Student: A leucine sits in a loop between helices of our target, the Enterocin A immunity protein. How does the nanobody meet it?

The target sequence is: MSAKNKLKIDEQKVLNDIYDLVLDPNTLEQERNVLLSCKNSIEKGGNLFFCIRQLQKDLRPFAIKLELSTKVSKYYVEISNYKTFDRRFSIGFFW

The starting nanobody is: QVQLQESGGGLVQPGGSLRLSCAASGTIFALLGMGWYRQAPGKERELVASIIGRGLISYAESVEGRFTISRDNVKNTLYLQMNSLKPEDTAMYYCRDGVTDSWGQGTQVTVSS

In silico complex, binder last:
Amino acid sequence: MSAKNKLKIDEQKVLNDIYDLVLDPNTLEQERNVLLSCKNSIEKGGNLFFCIRQLQKDLRPFAIKLELSTKVSKYYVEISNYKTFDRRFSIGFFW
Amino acid sequence: QVQLQESGGGLVQPGGSLRLSCAASGTIFALLGMGWYRQAPGKERELVASIIGRGLISYAESVEGRFTISRDNVKNTLYLQMNSLKPEDTAMYYCRDGVTDSWGQGTQVTVSS
């Protein structure tokens, strides 16, 4: 499978995940705003990895205050999972 | 549903230490966010420390360097190690599961000379 096909599949999965979170009735309005901003950036051709990092950054203030809804909290933990990113990229790239 | 029970509070002299425990039963504990809150008389409840996911930890400025949050996922227990206690730390301390918005009944910490 070519690199372009893999990237496109990953992008579509992220868009589907965000769409499902936005439609969830338990998602909070401030969460919905941040999720939609991320979705819009990806749809306008933004780099998928940077868009996900921005989503993490935007959700972090709510996360550390334990103010995220259940499904968004699970998603935040998943995208912040240390094993999802190479240690080289996780340490140097997030700063 | 998550049921939370705090323990370990008590009376201690300034500069002393206490270790609070919060036993959790029910829902899976390991991947979600939990925290310690405190409420002094006449004050609003405030977040003291939180732990999220695999170990994203945050502290209130007033306790950073003195308090340590940790958890034992085998025992489903959240801890707060409180060192160098000050009279200003006197409060009822509560454990919370942020996902289910479940609270314990609290444990009193009193720091008095």

Tutor: That is target Leu66. Binder Tyr37 and Ser50 rest against it, and binder Arg96 hydrogen-bonds to its backbone. All structures and binding outcomes here are computed, not measured.

Student: The first binder mutation is G35S, in CDR1, where Gly35 grazes target Leu66. What happens?

Tutor: The design scores below the start, which remains the current lead. No reliable pose emerges; perhaps there is little room for a side chain.

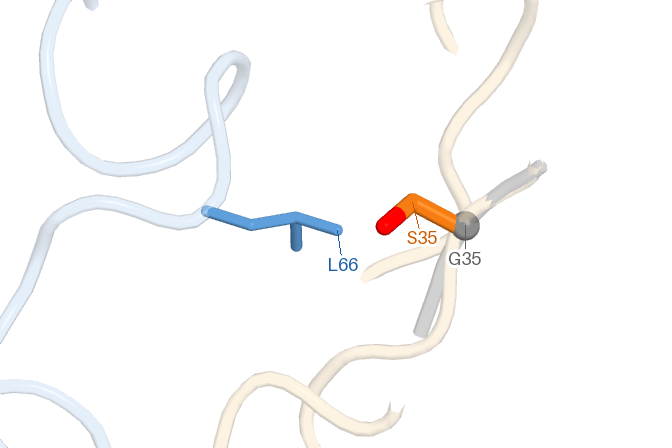
G35S overlaid on the earlier pose near target Leu66, with the old side chain gray, the new one orange and target residues blue. Here and below, any dashes link polar atoms that lie close in one sampled model; the text follows the consensus of the predictions, so the two can differ.

Student: What about L31T with R96N? Leu31 in CDR1 brushes target Val77, and Arg96 in CDR3 makes that backbone bond.

Tutor: Predicted binding is weaker, and the binder's placement is uncertain. Asparagine may be too short to keep the bond, but either mutation could be responsible.

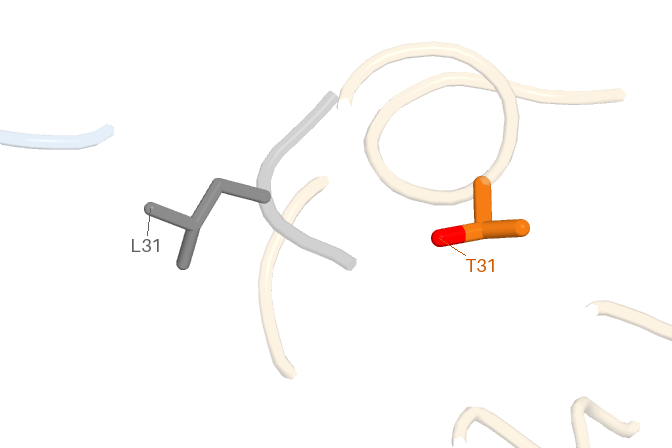
L31T overlaid on the earlier pose, with no target residue close enough to draw.

Student: And L32G with G33M, in CDR1? Leu32 has no lasting contact, while Gly33 just reaches target Leu66.

Tutor: Computed binding goes up, making this the current lead. Met33 lies against target Leu66, Ser73, Tyr76 and Val77, and Gly32 skims that valine. Methionine plausibly fills a largely hydrophobic hollow, though the two mutations' effects aren't separated.

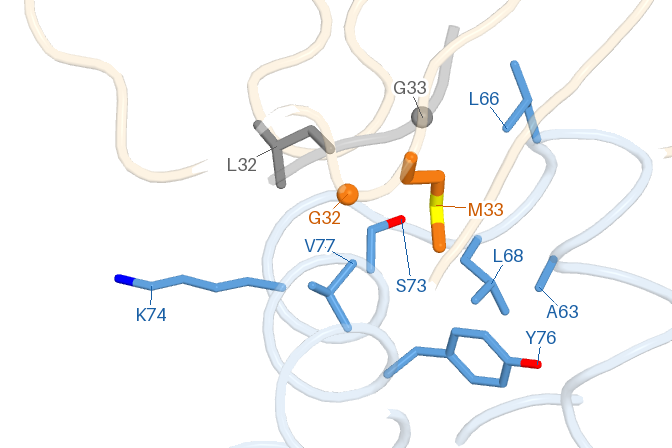
L32G and G33M among target residues including Leu66, Ser73, Tyr76 and Val77.

Student: Ser50 in CDR2 hydrogen-bonds to the backbone of target Ile64 and touches target Leu66. How does S50N fare?

Tutor: It is a far poorer predicted binder, without a dependable pose. The larger amide probably cannot fit where the hydroxyl meets the backbone.

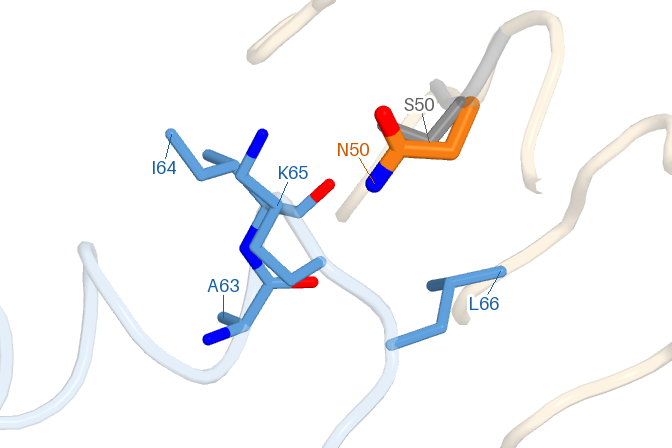
S50N overlaid on the earlier pose beside target Ala63, Ile64, Lys65 and Leu66.

Student: What of G35R with I52Y? Gly35 still grazes target Leu66, and Ile52 in CDR2 nestles against target Ala63, Ile64 and Tyr76.

Tutor: This scores far below the current lead. No convincing complex forms; either bulky replacement could crowd the interface.

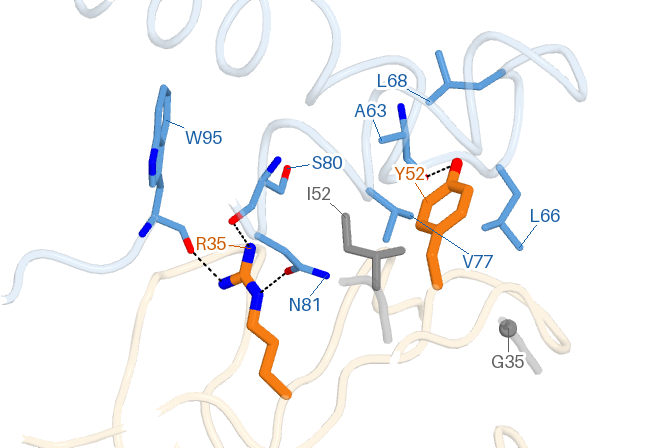
G35R and I52Y with target residues including Ala63, Leu66 and Val77.

Student: Next comes G32Y with R96P. Binder Gly32 lightly touches target Val77, and binder Arg96 bonds to the target's Leu66 backbone.

Tutor: Computed binding goes down sharply, leaving no trustworthy pose. Proline cannot donate that hydrogen bond and may distort CDR3, although the tyrosine could also interfere.

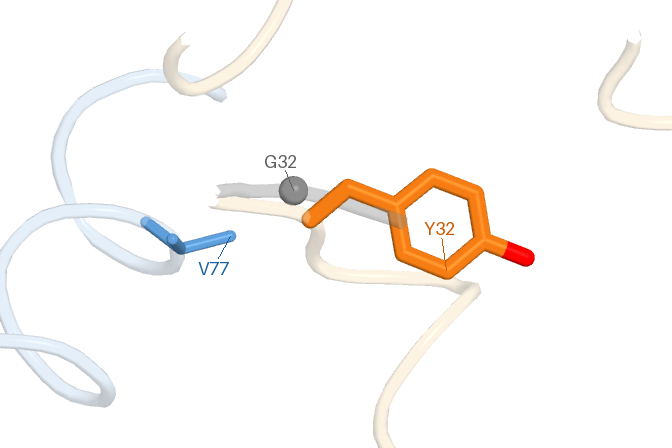
G32Y overlaid on the earlier pose near target Val77.

Student: And R96K alone, changing the same partner of target Leu66?

Tutor: Predicted binding is weaker. Lys96 only brushes the leucine, and the hydrogen bond is gone. Positive charge seems insufficient without arginine's reach and hydrogen-bonding geometry.

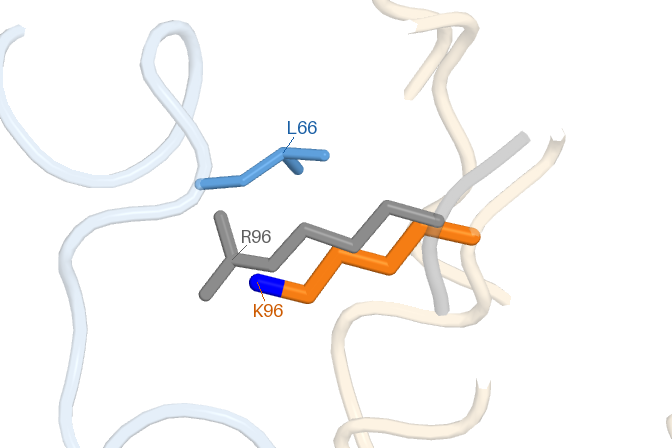
R96K beside target Leu66.

Student: Arg54 in CDR2 makes glancing contact with target Ser80, Asn81 and Tyr82. What does R54D do?

Tutor: It gives a better predicted binder and becomes the current lead. Asp54 forms a salt bridge with target Arg60 and a hydrogen bond with target Gln56, while binder Met33 gains contact with target Leu68. An acid likely suits this basic edge better than another arginine.

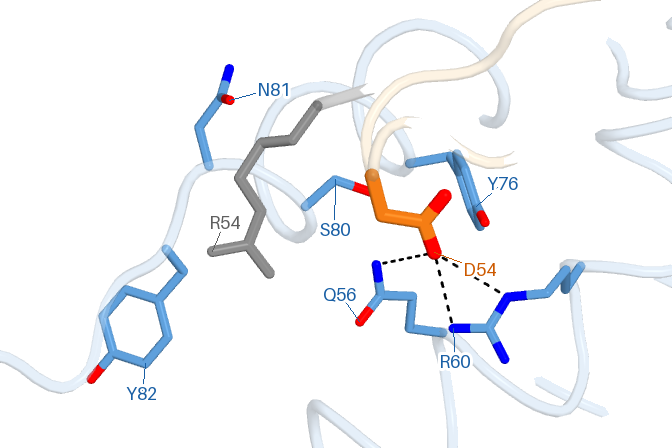
R54D with target residues including Gln56, Arg60, Ser80, Asn81 and Tyr82.

Student: How about G53P with G98E? Gly53 in CDR2 skims target Ser80, and Gly98 in CDR3 skims target Ser73.

Tutor: Predicted binding is much weaker. With no reliable pose, contacts cannot say why; either loop may need glycine's small size or flexibility.

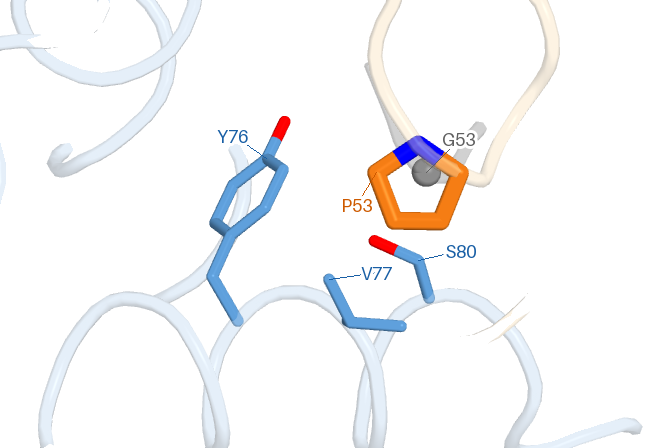
G53P overlaid on the earlier pose near target Tyr76, Val77 and Ser80.

Student: Then G53R with D54S? That changes the glycine by target Ser80 and the aspartate bonded to target Gln56 and Arg60.

Tutor: The pair scores below the current lead. Arg53 touches and hydrogen-bonds to target Asn81, but Ser54 has no steady partner. Losing the salt bridge while adding positive charge may outweigh the new bond.

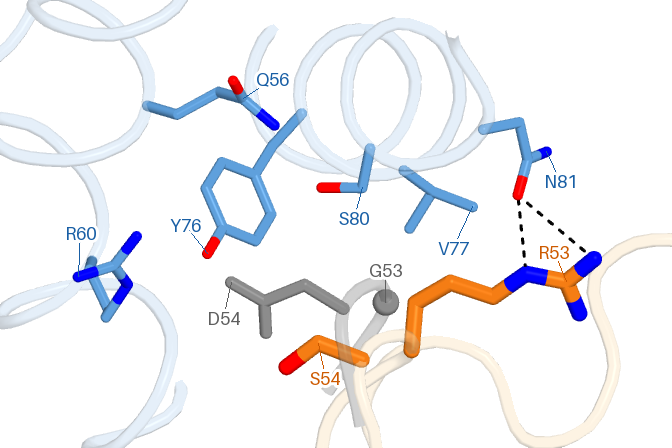
G53R and D54S with target residues including Gln56, Arg60, Ser80 and Asn81.

Student: What does I52R do, replacing the isoleucine against target Ala63, Ile64 and Tyr76?

Tutor: Computed binding goes down steeply, and the pose is uncertain. A long, charged side chain probably fits badly on a hydrophobic patch near target Arg60.

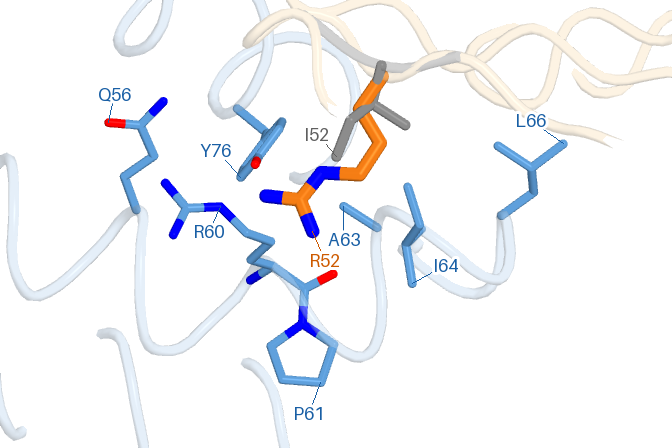
I52R overlaid on the earlier pose among target residues including Arg60, Ala63, Ile64 and Tyr76.

Student: Leu56 in CDR2 leans on target Arg60. What happens with L56D?

Tutor: Predicted binding is stronger, so this is now the current lead. Asp56 keeps that contact and adds a salt bridge to the arginine. Binder Asp54 loses its bonds to target Gln56 and Arg60, and binder Met33 trades target Ala63 for Tyr76. Position 56 may be the better place from which to pair with that charge.

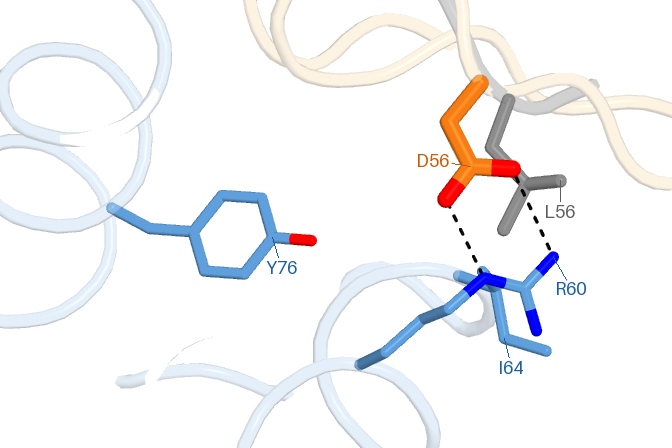
L56D with target Arg60, Ile64 and Tyr76.

Student: And F29L in CDR1, where Phe29 just reaches target Lys74?

Tutor: It scores about level with the current lead, which stays. Leu29 makes no lasting contact, suggesting the ring contributes little.

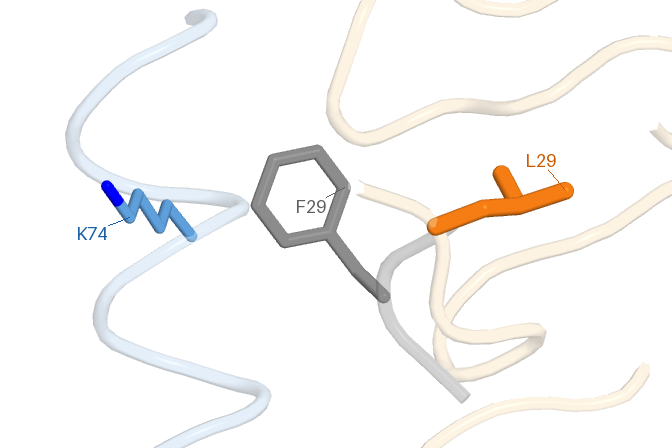
F29L near target Lys74.

Student: I52G removes the side chain that meets target Ala63, Ile64 and Tyr76. What follows?

Tutor: The design is a much poorer predicted binder. Gly52 has no stable contact. Binder Met33 shifts from target Val77 to Ala63, and target Ser73 loses binder Val99 while gaining a hydrogen bond to binder Gly98's backbone. That rearrangement apparently cannot replace isoleucine's hydrophobic packing.

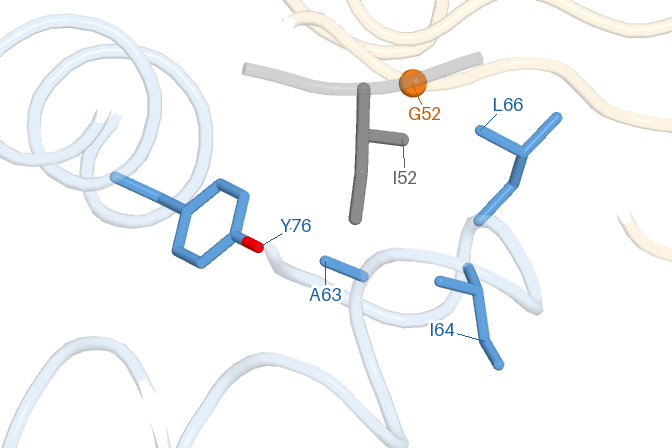
I52G with target Ala63, Ile64, Leu66 and Tyr76.

Student: Ser58 in CDR2 sits against target Ile64. How does S58R compare?

Tutor: Computed binding is essentially unchanged, and the mutation isn't kept. Arg58 still meets that isoleucine, as binder Asp56 now does too. There seems to be room here, but no new charge pairing appears.

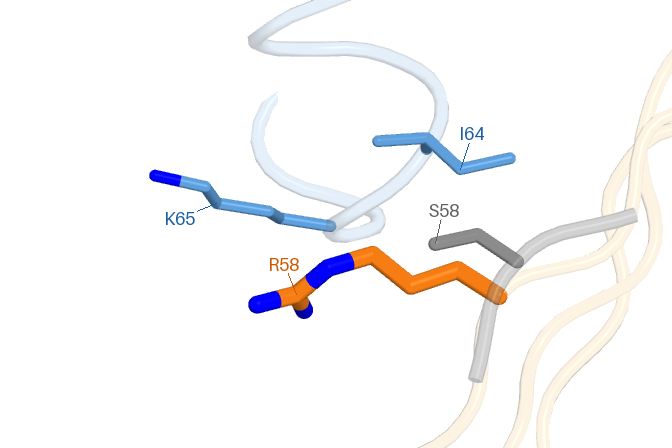
S58R beside target Ile64 and Lys65.

Student: What about M33V with I52L? Binder Met33 contacts target Leu66, Ser73, Tyr76 and Val77; binder Ile52 contacts target Ala63, Ile64 and Tyr76.

Tutor: It scores below the current lead. Leu52 keeps the same partners, but Val33 reaches only target Leu66, which binder Arg96 now also presses against. The shorter reach at 33 is the likelier cause, though neither mutation is tested alone.

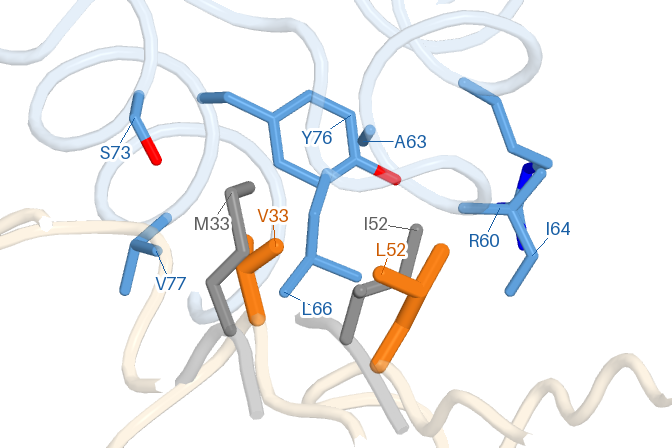
M33V and I52L with target residues including Ala63, Ile64, Leu66, Ser73, Tyr76 and Val77.

Student: Which design is best overall?

Tutor: The one carrying L32G, G33M, R54D and L56D. It scores far above the start, with a confidently modelled interface.

Its sequence is: QVQLQESGGGLVQPGGSLRLSCAASGTIFALGMMGWYRQAPGKERELVASIIGDGDISYAESVEGRFTISRDNVKNTLYLQMNSLKPEDTAMYYCRDGVTDSWGQGTQVTVSS

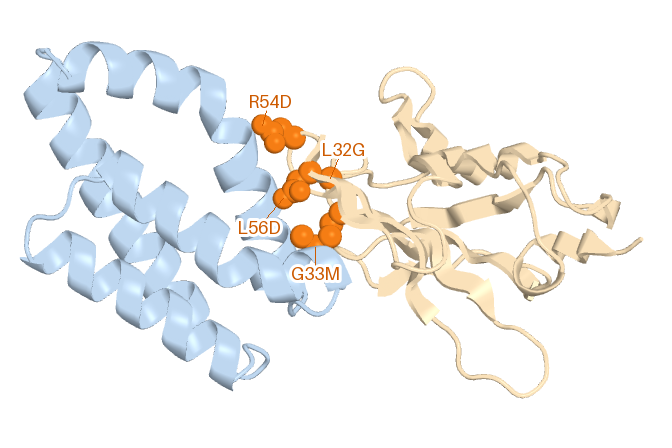
The final complex, with the target pale blue, the binder pale orange and side chains that differ from the start as orange spheres.

Student: So what does this target want from a binder?

Tutor: The predictions favor a closely fitted hydrophobic center: a long side chain like Met33 spanning target Leu66 to Val77, and a medium aliphatic one like Ile52 against target Ala63, Ile64 and Tyr76. Framework Tyr37 and Leu47 cover target Leu66 and Lys65 respectively, while binder Val99 meets target Ser73 and Lys74.

They also favor the binder's small Ser50 and long Arg96 for hydrogen bonds to the target backbone, and acids along the basic edge. In the final model, binder Asp56 pairs with target Arg60, and binder Asp54 with target Lys83.

They disfavor asparagine at binder position 50, lysine at 96, arginine or glycine at 52, and even serine at 35. Replacing binder Gly53 or Gly98 also looks unfavorable, though that evidence comes only from paired mutations.